Interviewer: The target is a DUF222 domain-containing protein from Corynebacterium: MDNSVWATVGWTCPGILDETRTLAAVDHLVTYFADRSGHTGPRFTGSLFTALGGGGDRPETAHAFTSEDLVAVSTLSVDIAAEHALQLLGVVDNPAGESATAISRGSAGVRSSRDVPIDPVEVSRLLAQLPTDVGLVDATDGDLTTTDRLWREIRRKGLGPTRVSKLLSRKRPRLCPVIDRDVRNHLGHGKSRTDFFASLRTVLRDEATGLPAQLHQIRDLAVEESRRATWPAQTPVGDGLVANPAAQERIGRLSDLRVFDIVVWMAEQEARRGRR

The starting design is a 67-residue minibinder: MSFYDRFFTGDEEELREILRRATREELRRGYRAYREAKISDDPKAAYERQKGTLPEPFRRYFDRRFR

Predicted starting complex, target first:
């Protein structure tokens, strides 16, 4: 009988997170922060997601979405439609004055909330309740409840789970994971009976698995090695990779959740290349 | 079989023990040996060039793999 914590949440442990693969995980993280040769920009634009514009959880912007947050989300290969962007930025009136969370309390249908504009005042109120300095491993049930309310306030037709997760992860990178489709599928989450946040928190809290310490080790080694990393003229991820002078700082700023997301995502991309 | 699987063949429990006990510097040197082998056309030759800088547990493990 499999007693692993991964199985208890309906997931499969990613092979890249097996302890014998630690060095391969480090290499994935180092490579994710490489530039294309000629220093024309990052090979993986998502390497800028956390740090772009100083970050989404800076004190001066922690409680409201900014244009820089929307650009940061686009570095993860999704766009926020102009209608939703303008609502999030507070440049479009909410003529009903109602929030999606308030409407769902007064009606039987949760999905009716998708027809009202996103209320940036309610978004700001909910963000103010979420700490910027608490990791998901330490998040209270109240933190997850507030996160769920924030999720529902933002979720709309055309602004689905992947995009919402990236918006939340931009604003609360320690608390809110990026829920990338490839990562979700790699875990087998579609078969899980639990919420992704709660499932990941359960895995992070398992002392026998030791995932937070493993993620810290991967990040710390990648910081050390990123400055002088070299690549051959051709690599499976592309030609002409060079070390990014800012990579040490950018890797060092990553939350445990972002390290997890990147290494699993990179392993999935490698597995896809092997299947071709 | 992936390059990773071919590079880290052998006693997985021994490798786990090596990685759990390694200092930060030992892990760094192990990483560099792994990376040099990964990017090389001749992983054994790459290992032989790095061998003198590897900590004893990594070197002993890899000596068995490249015999």
């Amino acid at each position: 009988m499999d007693n692993s914590v991964w199985a208890t949440v309906g997931w499969t442990c990613p092979g890249i997170l097996d302890e014998t693969r630690t060095l391969a995980a480090v290499d994935h993280l180092v490579t994710y922060f490489a530039d294309r040769s000629g220093h024309t920009g990052p090979r993986f634009t998502g390497s800028l997601f956390t740090a772009l514009g100083g970050g989404g959880d800076r004190p001066e912007t922690a409680h409201a979405f900014t244009s820089e947050d929307l650009v940061a989300v686009s570095t993860l290969s999704v766009d926020i439609a102009a209608e939703h962007a303008l609502q999030l930025l507070g440049v479009v009136d909410n003529p009903a004055g109602e929030s999606a969370t308030a409407i769902s309390r007064g009606s039987a249908g949760v999905r009716s909330s998708r027809d009202v504009p996103i209320d940036p005042v309610e978004v700001s109120r909910l963000l103010a309740q979420l700490p910027t300095d608490v990791g998901l491993v330490d998040a209270t049930d109240g933190d997850l409840t507030t996160t769920d309310r924030l999720w529902r306030e933002i979720r709309r037709k055309g602004l689905g789970p992947t995009r919402v997760s990236k918006l939340l992860s931009r604003k609360r990178p320690r608390l809110c994971p990026v829920i990338d489709r490839d990562v979700r599928n790699h875990l087998g989450h579609g078969k899980s009976r639990t919420d992704f946040f709660a499932s990941l928190r359960t895995v992070l809290r398992d002392e026998a698995t030791g995932l937070p310490a493993q993620l810290h080790q991967i990040r710390d080694l990648a910081v050390e090695e990123s400055r002088r990393a070299t690549w051959p003229a051709q690599t499976p991820v592309g030609d002409g990779l060079v070390a990014n002078p800012a990579a040490q700082e950018r890797i060092g700023r990553l939350s445990d959740l972002r390290v997890f997301d990147i290494v699993v995502w990179m392993a999935e991309q490698e597995a896809r290349r092997g299947r071709r | 079989m992936s390059f990773y699987d071919r590079f880290f063949t052998g006693d997985e429990e021994e490798l786990r023990e090596i990685l759990r006990r390694a200092t930060r510097e030992e892990l760094r040197r192990g990483y560099r040996a792994y990376r040099e082998a990964k990017i090389s056309d001749d992983p054994k030759a790459a290992y032989e060039r790095q061998k003198g800088t590897l900590p004893e547990p990594f070197r002993r493990y890899f000596d068995r793999r490249f015999r």

How does it sit on the target?

Designer: Every structure and outcome here is computed, and none has been confirmed by experiment. Binder helices 1 and 2 meet the target loop running from D18 to R21. Binder helix 3 lies across the target helices, setting nonpolar groups against their L23, V26 and L221, and positive charges against their D27, E224 and E225.

Interviewer: Take the binder substitutions Y4D, L19R and R24P. Y4 hydrogen-bonds to the target loop's backbone, L19 touches target T20, and R24 pairs with target E224. Can this mutant out-bind the start?

Designer: No, it is predicted to fall short, so the start remains our baseline. No reliable pose emerges. Proline may disturb helix 3, and arginine may suit a packing position poorly, but the effects cannot be separated.

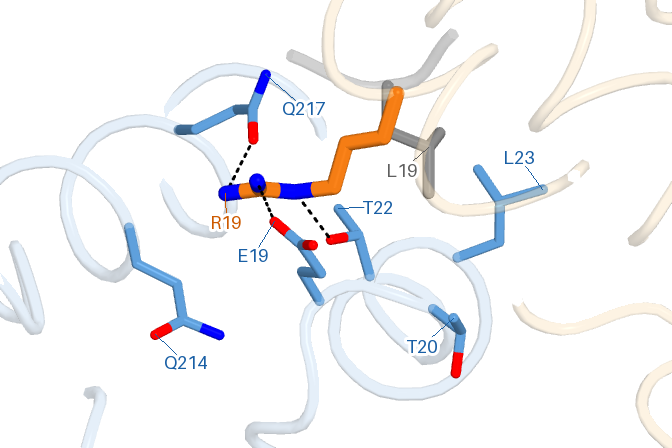
L19R near target E19, T20, T22 and L23, with the old side chain gray, the new one orange and target residues blue. Here and below, any dashes link polar atoms that lie close in one sampled model; the text goes by what most predictions agree on, which may be fewer bonds.

Interviewer: How does R16N, R35S and F58W compare with the baseline? R16 forms a salt bridge with target D18, R35 forms one with target D27, and F58 grazes target L23.

Designer: Its predicted affinity falls far short, and its placement is uncertain. Removing two arginines that face acidic residues is a plausible cause, though the larger tryptophan could contribute.

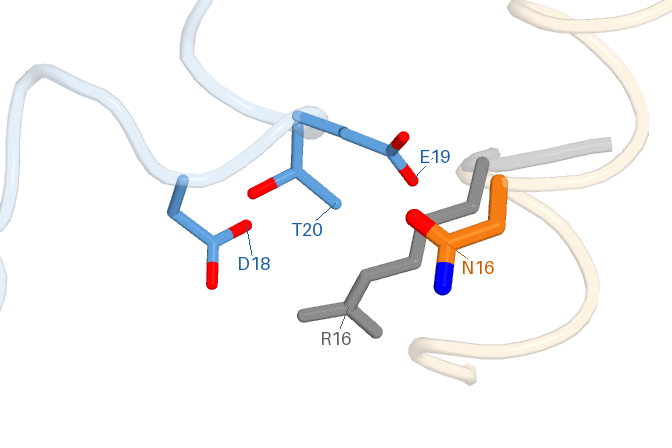
R16N laid onto the earlier design's pose, beside target D18, E19 and T20.

Interviewer: L19 rests against target T20, while Y31 hydrogen-bonds to target D27. Does binding go down with L19I and Y31F?

Designer: No, predicted binding rises sharply, and this mutant becomes the baseline. I19 contacts target L23. F31 gives up the hydrogen bond but adds target L23 and V30, and binder Y34 now bonds to target D27. Better nonpolar fit may explain the gain, though neither substitution is tested alone.

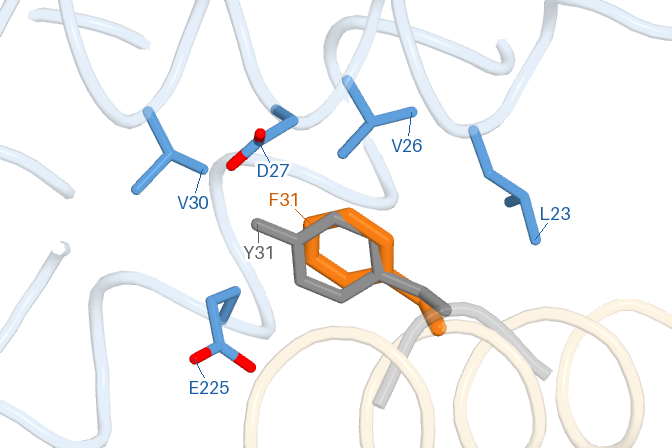
Y31F among target L23, V26, D27, V30 and E225.

Interviewer: Predict the consequence of F31Y with A33V. F31 sits in that patch around target V26, and A33 has no lasting target contact.

Designer: Probably little change in engagement, so the baseline stays. Y31 regains its bond to target D27, while binder Y34 loses its own and I19 leaves target L23. Either ring seems acceptable, which suggests that isoleucine 19 mattered more in the previous gain.

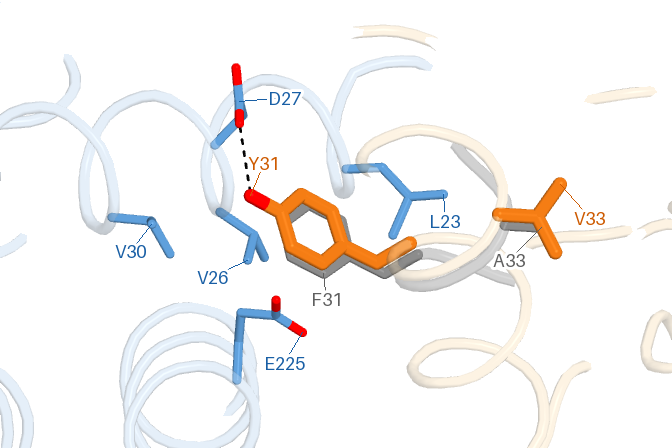
F31Y and A33V, with target L23, V26, D27, V30 and E225.

Interviewer: R16 pairs with target D18 and lies along target E19 and T20. Can R16Y alone out-bind the baseline?

Designer: No, it is predicted to fall far short, with no dependable pose. This acidic loop probably needs arginine's positive charge and reach, which a neutral ring cannot replace.

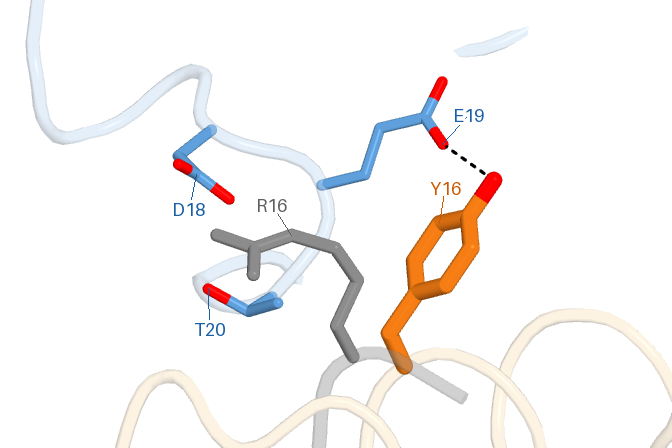
R16Y beside target D18, E19 and T20.

Interviewer: How does Y4Q with F31N compare? Y4 covers target R21, L23 and A24, and F31 meets target L23, V26 and V30.

Designer: Its computed affinity is far below the baseline's, and its position is unresolved. Smaller polar amides probably cover this nonpolar surface poorly, although the loss cannot be assigned to either one.

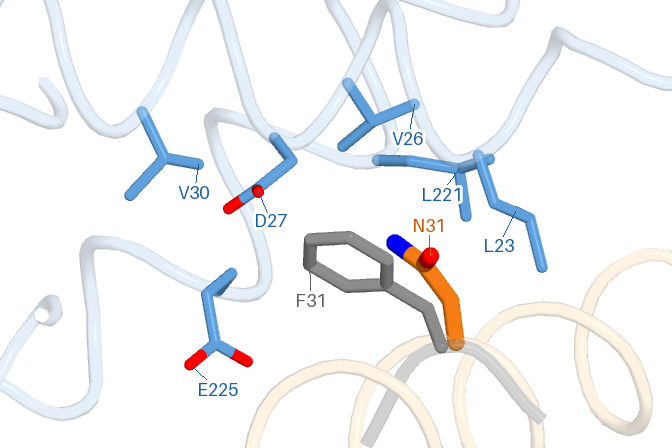
F31N laid onto the earlier design's pose, among target L23, V26, V30 and L221.

Interviewer: E12 touches target T20, R20 pairs with target E19, and L27 leans on target Q217 and L221. Does binding drop with E12K, R20K and L27K?

Designer: Yes, predicted binding drops steeply. There is no trustworthy pose to read, but burying a charge against target L221 could be costly. The other two lysines may share the blame.

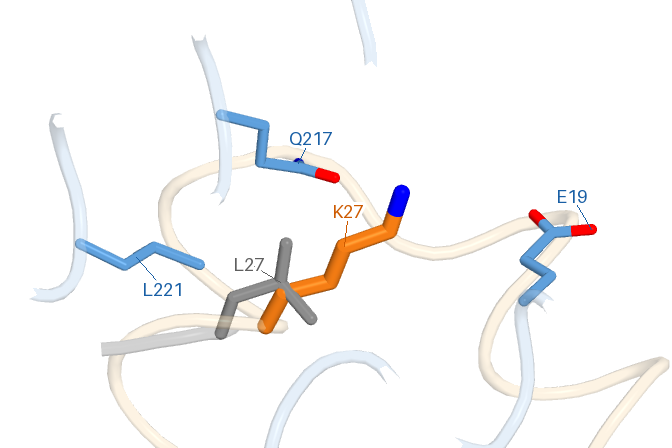
L27K near target E19, Q217 and L221.

Interviewer: What do you expect from I19F, E36D and R60E? I19 contacts target L23, E36 pairs with target R228, and R60 makes no regular contact.

Designer: Probably much weaker engagement, with no settled arrangement. Phenylalanine may be too bulky at 19, or the shorter aspartate may miss its partner.

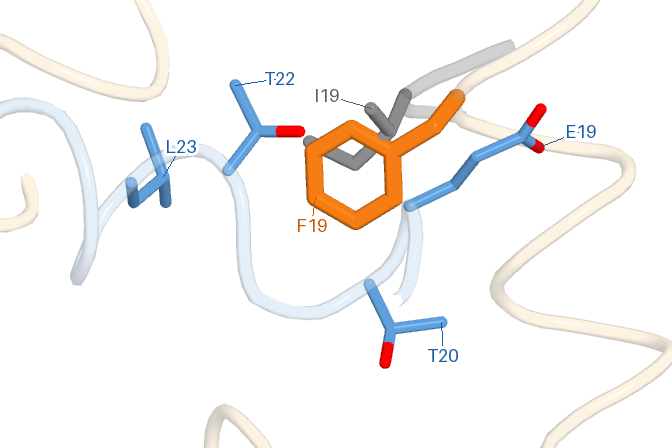
I19F beside target E19, T20, T22 and L23.

Interviewer: G30 only brushes target L23, F31 occupies the nonpolar patch, and P55 lies in a binder loop without steady target contact. Can G30A, F31Y and P55S out-bind the baseline?

Designer: Yes, in the prediction they can, and all three carry forward. Y31 keeps the phenylalanine's contacts and hydrogen-bonds to target D27. Binder R28 regains a salt bridge to target E225, and I19 shifts from target L23 to T20. A30 and S55 add no contacts. Alanine may steady helix 3, but its share is not isolated.

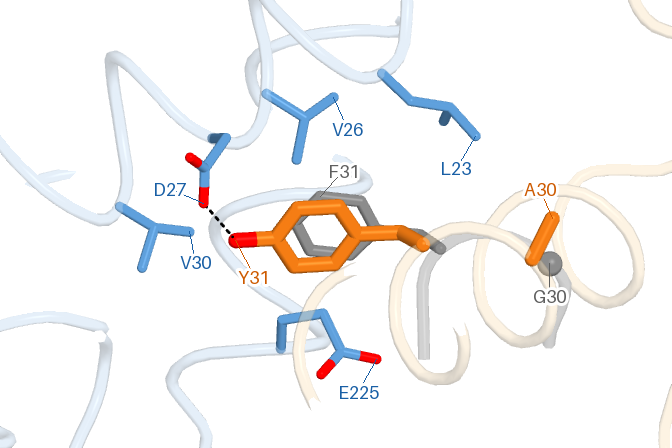
F31Y and G30A, with target L23, V26, D27, V30 and E225.

Interviewer: Y4 bonds to the backbone of target T20 and covers target R21, L23 and A24. How does Y4L compare with this baseline?

Designer: It matches it closely in predicted affinity and is not kept. L4 makes no persistent contact, and binder D5 loses its salt bridge to target R21. However, binder F8 now meets target R21 and A24, which may compensate.

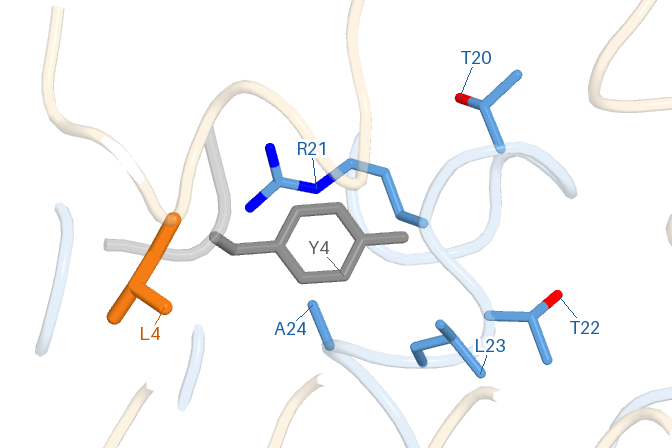
Y4L beside target T20, R21, L23 and A24.

Interviewer: R24 pairs with target D220 and E224, E25 sits near the like-charged target E224, and K38 pairs with target D27. Does binding go down after R24N, E25N and K38Y?

Designer: Yes, modelled binding goes down. N24 hydrogen-bonds to target Q217, while N25 and Y38 find no stable partner. The lost salt bridges probably outweigh any relief from repulsion.

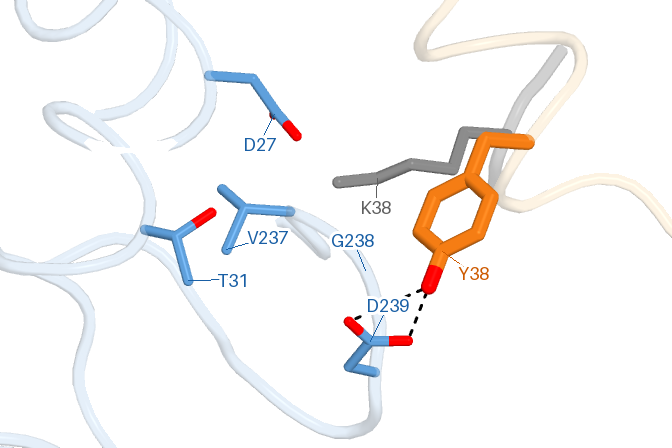
K38Y near target D27, T31 and V237.

Interviewer: Predict the effect of R16E, L27M and R28L. R16 pairs with target D18, L27 touches target L23, Q217 and L221, and R28 pairs with target E224 and E225.

Designer: Probably weaker engagement. M27 and L28 both find packing against target L221, but E16 brings a negative charge near target E19, and binder R24 loses target D220. Poorer charge matching is the likely cost.

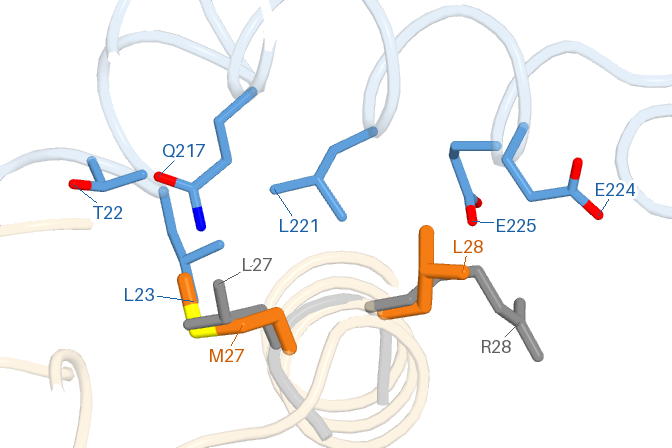
L27M and R28L among target T22, L23, L221, E224 and E225.

Interviewer: Can Y4M, R16N and L27M out-bind the baseline? They replace the ring over target A24, the partner of target D18 and the leucine on target L221.

Designer: No, the mutant is predicted to fall far short and cannot be placed reliably. That fits the other mutants lacking R16, though the methionines are not tested separately.

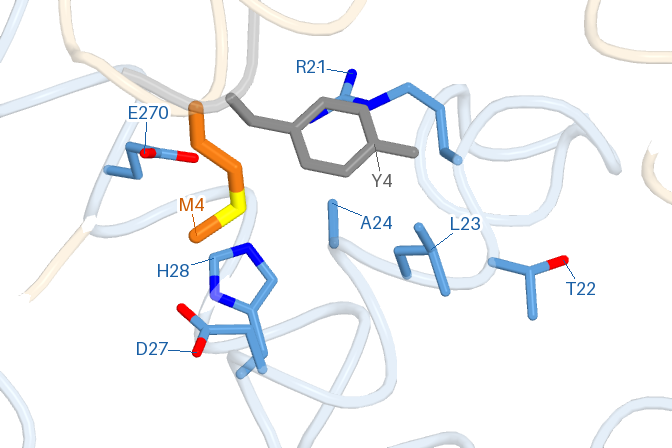
Y4M near target R21, L23, A24 and E270.

Interviewer: Y4 still holds the backbone of target T20 and lies over target R21, L23 and A24. How does Y4D alone compare?

Designer: It outperforms the baseline in predicted affinity and takes its place. D4 sits near target E270, a like charge, so its own contacts do not explain the gain. Binder F8 gains target T20, R21 and A24, but a similar shift with Y4L gives only a tie, so that is a partial explanation at best. Y4D also appears in the very first mutant, showing that a losing combination need not condemn each member.

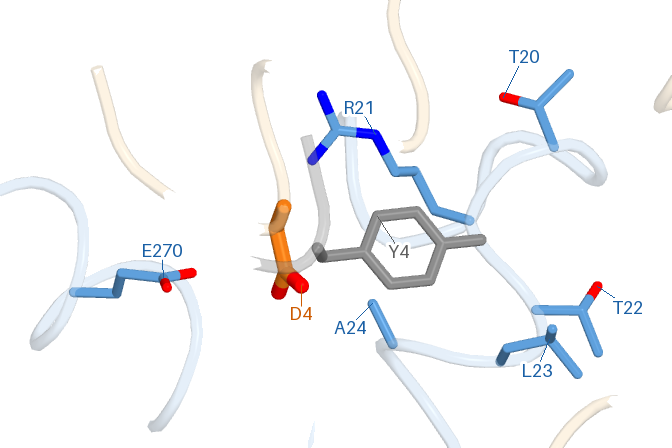
Y4D near target T20, R21, A24 and E270.

Interviewer: Which design ranks highest overall?

Designer: This one, which carries Y4D, L19I, G30A and P55S. It is predicted to bind far better than the start, with a confidently modelled interface: MSFDDRFFTGDEEELREIIRRATREELRRAYRAYREAKISDDPKAAYERQKGTLSEPFRRYFDRRFR

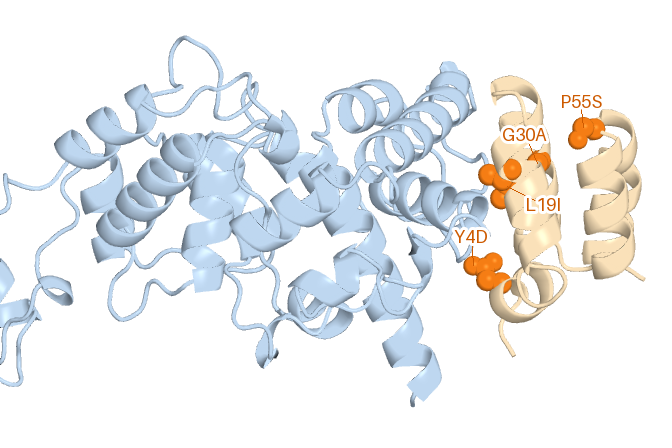
The final complex, with the target pale blue, the binder pale orange and side chains that differ from the start as orange spheres.

Interviewer: What does this target want from a binder?

Designer: The predictions favor a nonpolar center bordered by positive charges. The clearest case is arginine at binder position 16, facing target D18. Binder R20, R24, R28 and K38 meet other acidic residues, though their support comes from combined substitutions.

In the center, the predictions favor isoleucine at 19, a nonpolar chain such as leucine at 27, and tyrosine or phenylalanine at 31, with binder F8 and Y34 covering target L23 and A24. Position 4 needs no ring and does best with aspartate, while A30 and S55 are supported only as part of a group.

They argue against replacing R16 and, less directly, against removing the other basic residues, putting bulk or charge at 19, making 27 or 31 strongly polar, or placing proline in helix 3.